A minibinder for prefoldin subunit beta

The target was prefoldin subunit beta from a Thorarchaeota archaeon.

Target sequence: MAQRLPPALEQEIQRFEALRREHETYQMMLQTLQNELSELKDTLEELGKQPDSTVTFKTIGQIMFRTEKAKLTEEMQDREKSIELRLGTLSKKREAVEAKLKELQAKIQIELGKANPRLQ

Starting binder sequence: SVKIINLGGGVTVVNVPEDEEEEDDLSDEEIEENVEAILEQLPGVSREELEEAVEKYKEQGYSGKEVVRLVAEEAVIRNFANSQ

Predicted structure:
């Protein structure tokens, strides 16, 4: 018969797995925002090289619209600041989850040793 | 001639070169040179579409430089729509 873990330990393992999924979500969100920030900075740099009178088009999904360089620059700079703030917030949340994961992992390892002493 | 430049991030610019000493408008031959440049840069538009736009804006009284600019702007939008 397969060996069963104590119910309390199974709950802690489920909590660990839930936190691990939360950590993976923060990792993906951070990577997406970093990629967006990098592209935004590159585009701002190239846009800054264009004459102020340049006719500019911005694509959002399947919609293209005409805009002015100055307005687009301001909107992109505002977006840049927003992304930087979100990156800071999400990075702190990821750190908090990492701390919880380390604590819970240590607890689970101890409890696993108690449940399976022959495997130590 | 007119330049259509993709800057990334979904941003495209249309740059109509200006000679700082420019006092003369574009001739019909120069307008056609810019039509060729647009066709080379935007595969999703046809010569027929561009020539129709040229005649439309000429009939509205635009200068040759404005005709090129307006045709290029229209072409960017048409090319994007045709690529969806």
């Amino acid at each position: 018969m397969a060996q069963r873990l104590p119910p309390a330990l199974e709950q802690e393992i489920q909590r660990f797995e839930a936190l691990r999924r939360e950590h993976e979500t923060y990792q993906m969100m951070l990577q997406t925002l970093q990629n967006e920030l990098s592209e935004l900075k590159d585009t701002l740099e190239e846009l800054g090289k264009q004459p102020d009178s340049t006719v500019t088009f911005k694509t959002i999904g399947q919609i293209m619209f005409r805009t002015e360089k100055a307005k687009l620059t301001e909107e992109m700079q505002d977006r840049e600041k927003s992304i930087e703030l979100r990156l800071g917030t999400l990075s702190k949340k990821r750190e908090a989850v990492e701390a919880k994961l380390k604590e819970l992992q240590a607890k689970i390892q101890i409890e696993l040793g108690k449940a399976n002493p022959r495997l130590q | 001639s007119v330049k259509i430049i993709n800057l990334g991030g979904g941003v495209t610019v249309v740059n109509v070169p200006e000679d700082e000493e420019e006092e003369d408008d574009l001739s019909d031959e120069e307008i056609e040179e810019n039509v060729e440049a647009i066709l080379e840069q935007l595969p999703g538009v046809s010569r027929e579409e561009l020539e129709e736009a040229v005649e439309k804006y000429k009939e509205q009284g635009y200068s040759g430089k404005e005709v090129v600019r307006l045709v290029a702007e229209e072409a960017v939008i048409r090319n994007f729509a045709n690529s969806q």

All structures and binding changes described here were predicted by a model, not measured.

The first candidate carried V13Y, in the binder's second strand, and the modelled interface deteriorated. Valine had rested against target Q50, T54 and T56. With tyrosine the model found no reliable pose, suggesting that the large ring was hard to accommodate.

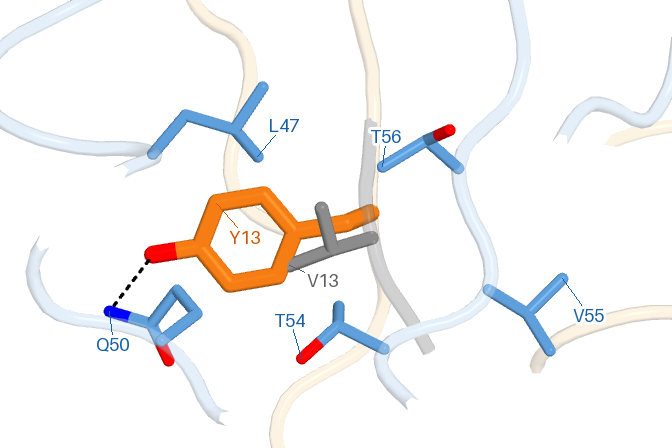
V13Y near target Q50, T54 and T56, with the old side chain gray, the new one orange and target residues blue. Dashes in these pictures mark polar contacts in a single prediction; the text follows the consensus of the predictions, so the two can differ.

E73D, in the binder's third helix, made binding less likely by the model. Aspartate kept the salt bridge to target R66 and the contact with F57 but, being one carbon shorter, no longer reached target V55.

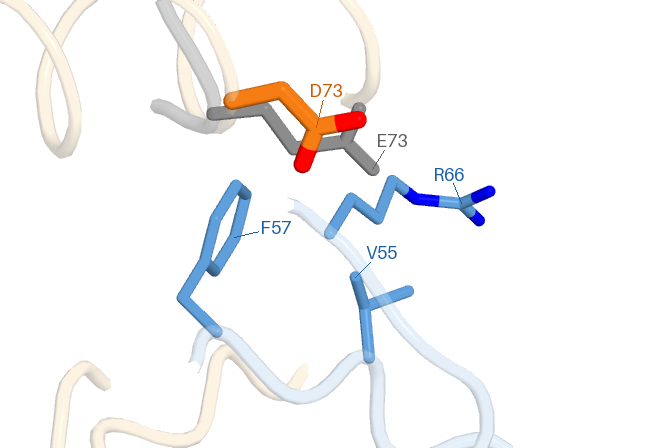
E73D with target V55, F57 and R66.

With E73V at the same position, the modelled interface improved, and this candidate became the parent sequence. Valine retained only the contact with target F57, while binder V14 and N15 gained hydrogen bonds to target T54. Neither the salt bridge nor the V55 contact was therefore essential; a nonpolar side chain may suit the neighbouring aromatic ring better than a carboxylate.

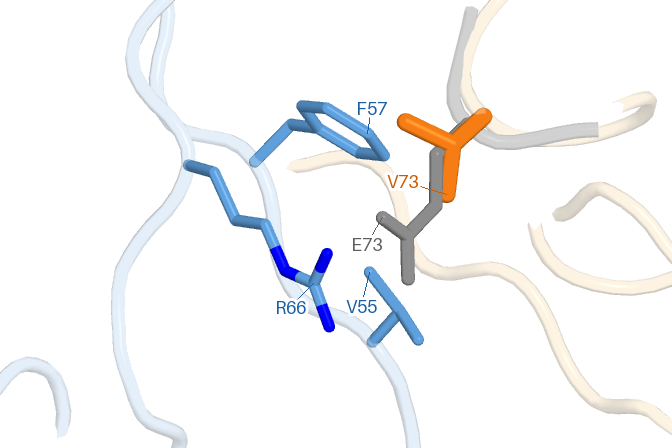
E73V with target V55, F57 and R66.

The second-strand replacement V11M made the modelled interface deteriorate sharply. Valine had fitted against T43 and L72 on the target's helices, and the longer methionine gave no dependable pose. Hydrophobic character alone was apparently insufficient here.

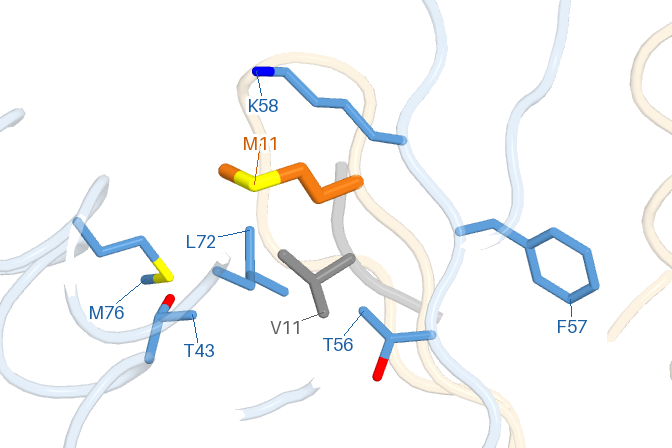
V11M among target T43, L72 and M76.

V11K was far less likely to bind than the parent sequence, by the model. Again the binder could not be placed with confidence. Lysine probably brought both excess length and an unwelcome charge to the site beside target T43 and L72.

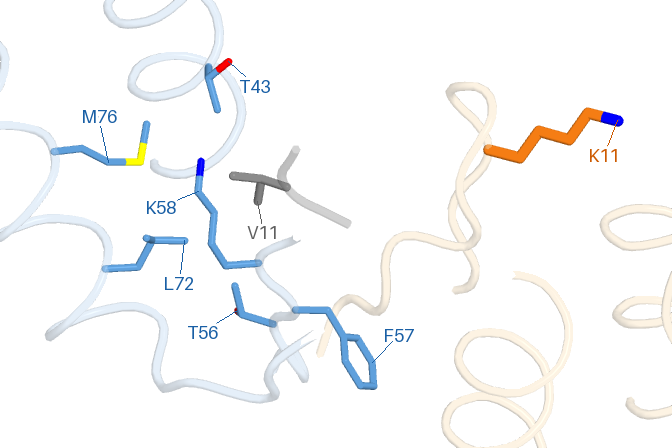
V11K laid onto the parent's pose, near target T43, K58 and L72.

I5Q in the first strand was combined with G9M in the following loop, and the modelled interface improved. Position 5 only grazed target Q50 before and after. Methionine supplied a side chain where glycine had none, lying against target E39, L40 and T43. Its backbone still bonded to target K58, although the bond to E39 was lost, as was one from binder G8 to target T43. The added packing was the likelier cause, but neither replacement was tested alone. Both were carried forward.

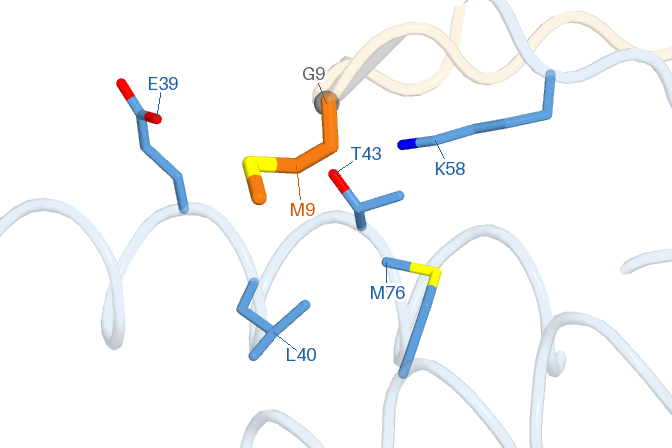
G9M with target E39, L40, T43 and K58.

After V76I, in the third helix, the modelled interface deteriorated greatly. Isoleucine met target F57 and M64 just as valine had, but binder I77 lost target F57 and binder N15 lost its packing against target T54. One extra carbon at a close-fitting site may have shifted the binder.

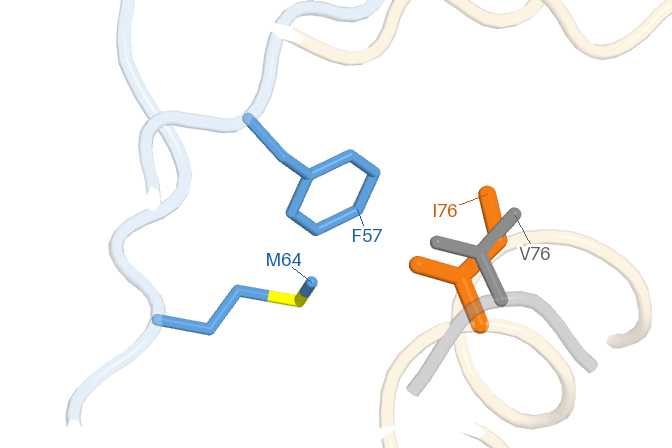
V76I beside target F57 and M64.

Pairing V11L with V13F in the second strand made predicted binding much less likely. Both side chains touched more of the target, leucine adding K58 and M76 and phenylalanine adding E46, L47 and T54. Binder L7, however, lost its backbone hydrogen bond to target T43 and its contacts with L47 and Q50. The combined bulk seemed to displace part of the first strand, a cost that new hydrogen bonds from binder Q5 and M9 did not repay.

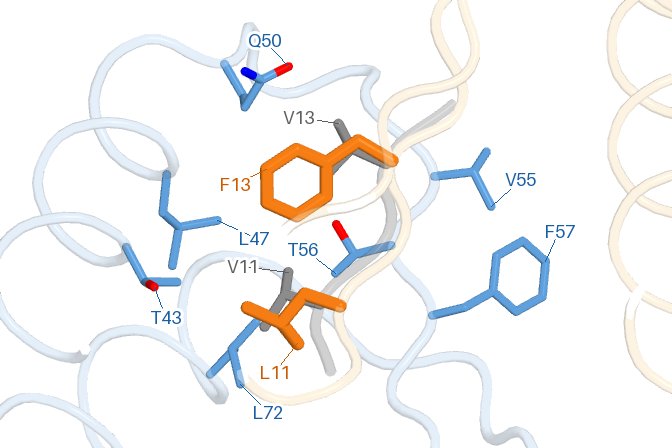
V11L and V13F with target T43, L47, Q50 and L72.

The modelled interface deteriorated with N15Y, farther along that strand. Asparagine had hydrogen-bonded to target Q50 and T54. Tyrosine lay against these residues and P51 without making either bond, and the backbone bond from binder V14 to target T54 disappeared. This polar patch appeared to reward hydrogen bonding over bulk.

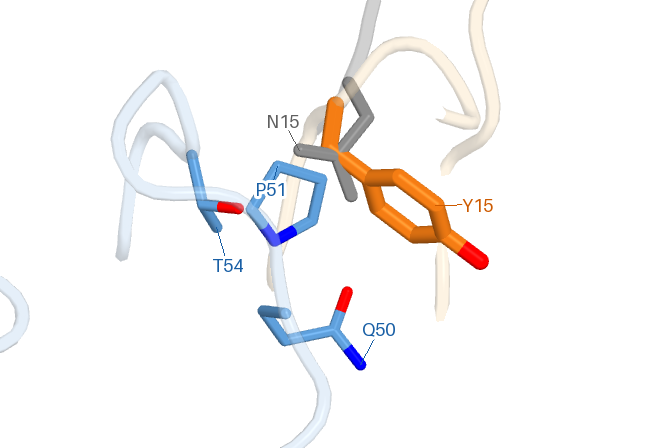
N15Y with target Q50, P51 and T54.

A candidate with L7M and G8A, both in the first strand, was less likely to bind, by the model. Methionine kept leucine's contacts with target E46, L47 and Q50, but the backbone hydrogen bond to T43 gave way to simple packing. Alanine reached target E39, while binder M9 lost target T43. Either replacement could have disturbed the fit along this target helix.

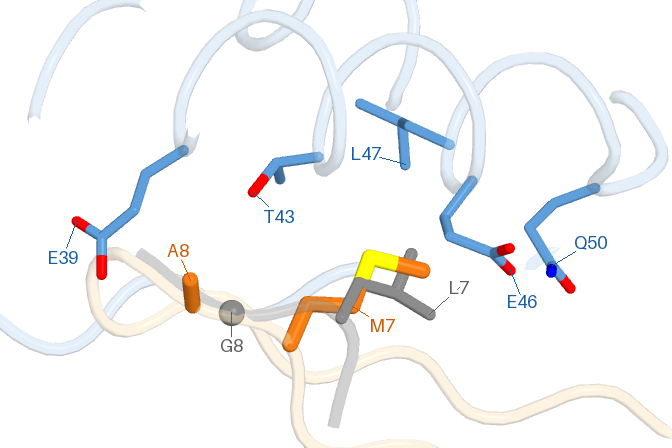
L7M and G8A along target E39, T43, E46 and L47.

I77T and F80N were introduced together in the third helix, and the modelled interface deteriorated severely. Threonine scarcely reached target F57, against which isoleucine had packed. Phenylalanine had covered target T59, Q62, I63 and M64, whereas asparagine offered only an M64 contact and a hydrogen bond to the Q62 backbone. Binder V14 also lost target F57. Small polar residues seemed poor substitutes on this largely hydrophobic surface.

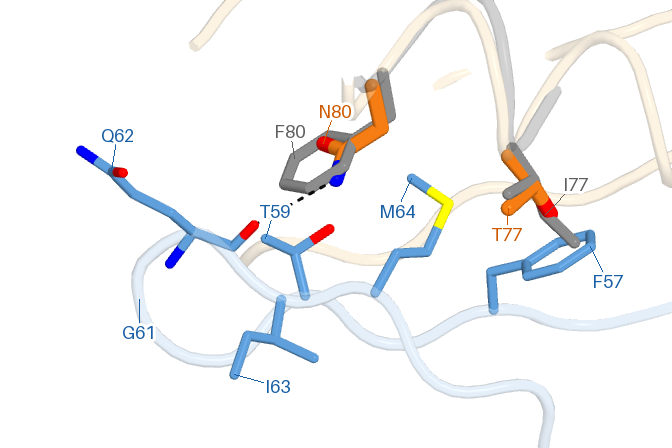
I77T and F80N with target F57, T59, Q62 and M64.

L7Y, in the first strand, lowered the predicted likelihood of binding. Tyrosine made a hydrogen bond to target Q50 but gave up the contact with L47 and the backbone bond to T43. Both candidates altered at position 7 had lost that backbone bond, which suggested that it mattered.

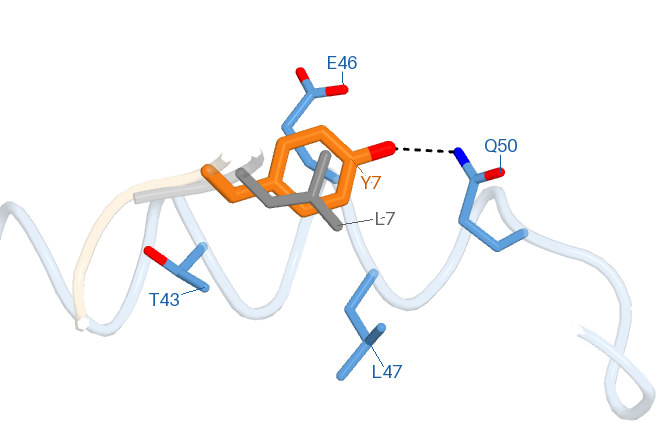
L7Y with target T43, E46, L47 and Q50.

Combining G10S in the loop with I77W in the third helix left the design far less likely to bind, by the model. Glycine had paired its backbone with target T59, and isoleucine had touched target F57, but no reliable pose remained. Serine might have strained the turn, or tryptophan crowded the interface; the two effects could not be separated.

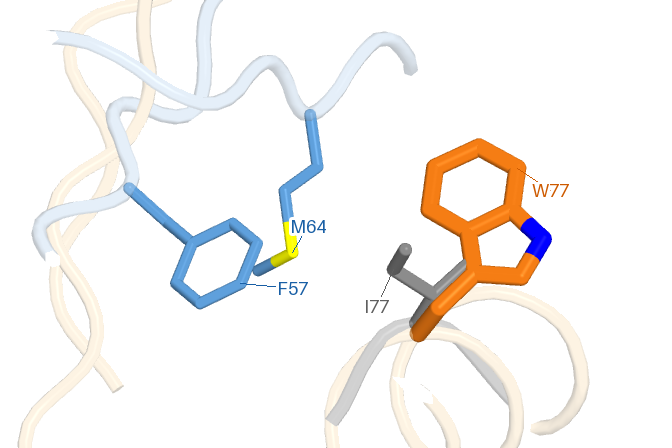
I77W laid onto the parent's pose, beside target F57 and M64.

V11F in the second strand, together with Q84S at the binder's C-terminus, caused a large deterioration of the modelled interface. The pose became uncertain. Since glutamine had only brushed target Q62, the likelier problem was an aromatic ring in valine's place beside target T43 and L72.

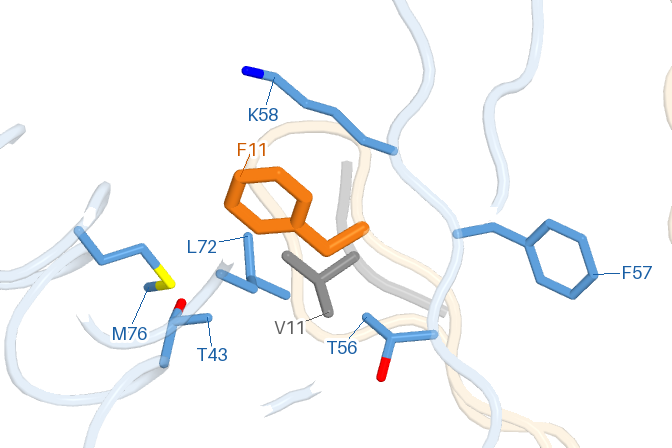
V11F among target T43, L72 and M76.

F80L, made alone in the third helix, greatly reduced the predicted likelihood of binding. Leucine kept target M64 but lost T59, Q62 and I63, and binder V14 came away from target F57. As leucine is also hydrophobic, the reach and flat face of the phenylalanine ring were probably what counted.

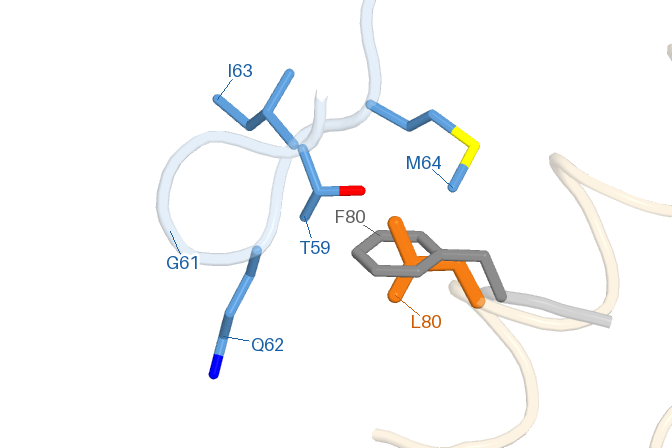
F80L with target T59, Q62, I63 and M64.

With V14L in the second strand, the modelled interface improved, giving a new parent sequence. Leucine preserved the backbone pairing with target V55 and packed against V55 as well as F57, while binder T12 also gained contact with target F57. Fuller coverage of this hydrophobic strand apparently outweighed several losses, including the backbone bond from position 14 to target T54.

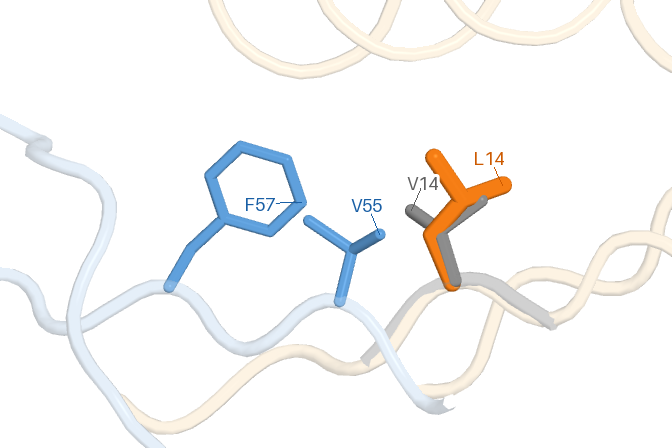
V14L beside target V55 and F57.

A candidate joining V11L and F80L was much less likely to bind, by the model. In the parent sequence, valine touched target T43, L72 and M76, and phenylalanine spanned target T59 and Q62 through M64. The candidate had no trustworthy pose. F80L had already been very damaging alone, so the share due to V11L remained unknown.

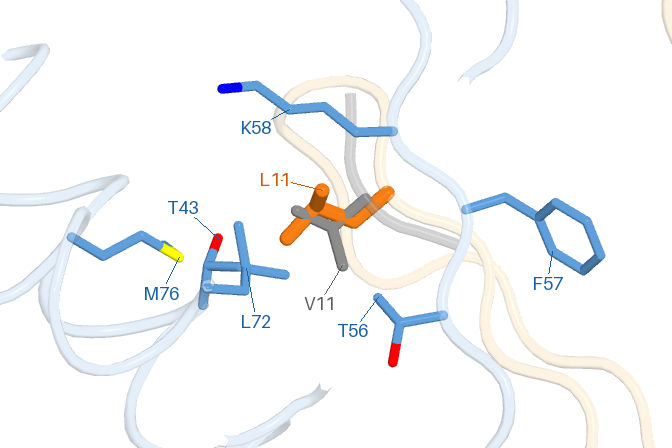
V11L among target T43, L72 and M76.

E20D, in a binder loop, left the modelled interface essentially unchanged and was not retained. Neither acidic residue made lasting contact with the target, so the shortening presumably had little to disturb.

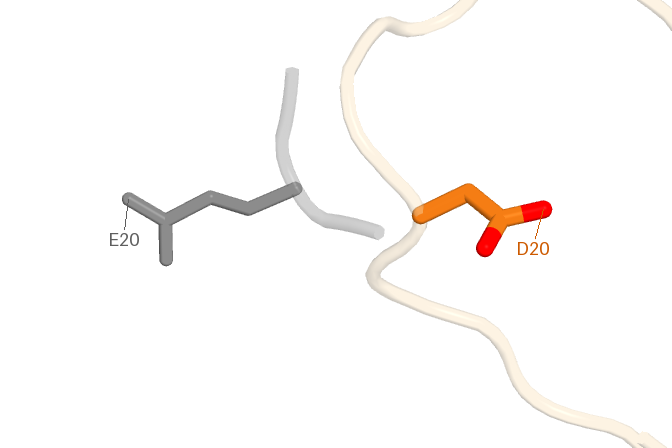
E20D with the parent laid onto the new pose and no target residue close enough to draw.

The best design carried I5Q, G9M, V14L and E73V. It had a confidently predicted interface and was far more likely to bind than the starting design, by the model.

Final binder sequence: SVKIQNLGMGVTVLNVPEDEEEEDDLSDEEIEENVEAILEQLPGVSREELEEAVEKYKEQGYSGKEVVRLVAVEAVIRNFANSQ

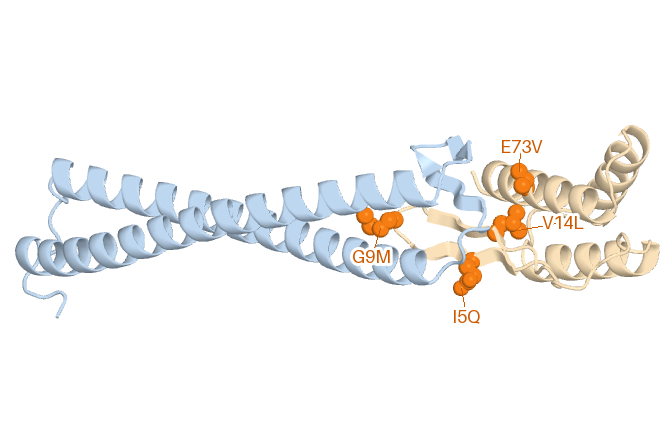
The final complex, with the target pale blue, the binder pale orange and side chains that differ from the start as orange spheres.

For this target, the predictions favored a binder that paired its backbone at positions 10, 12 and 14 with target T59, F57 and V55. Toward the target's helices, they favored leucine at binder position 7, with its backbone bond to target T43, compact valine at 11 and probably methionine at 9. Farther along the binder strand, they preferred valine at 13, leucine at 14 and a hydrogen-bonding asparagine at 15. Over target F57 and M64, they favored a nonpolar helix face of V73, V76, I77 and an aromatic F80. They argued against larger side chains at 11, 13 and 76, tyrosine at 7 or 15, and smaller residues at 80.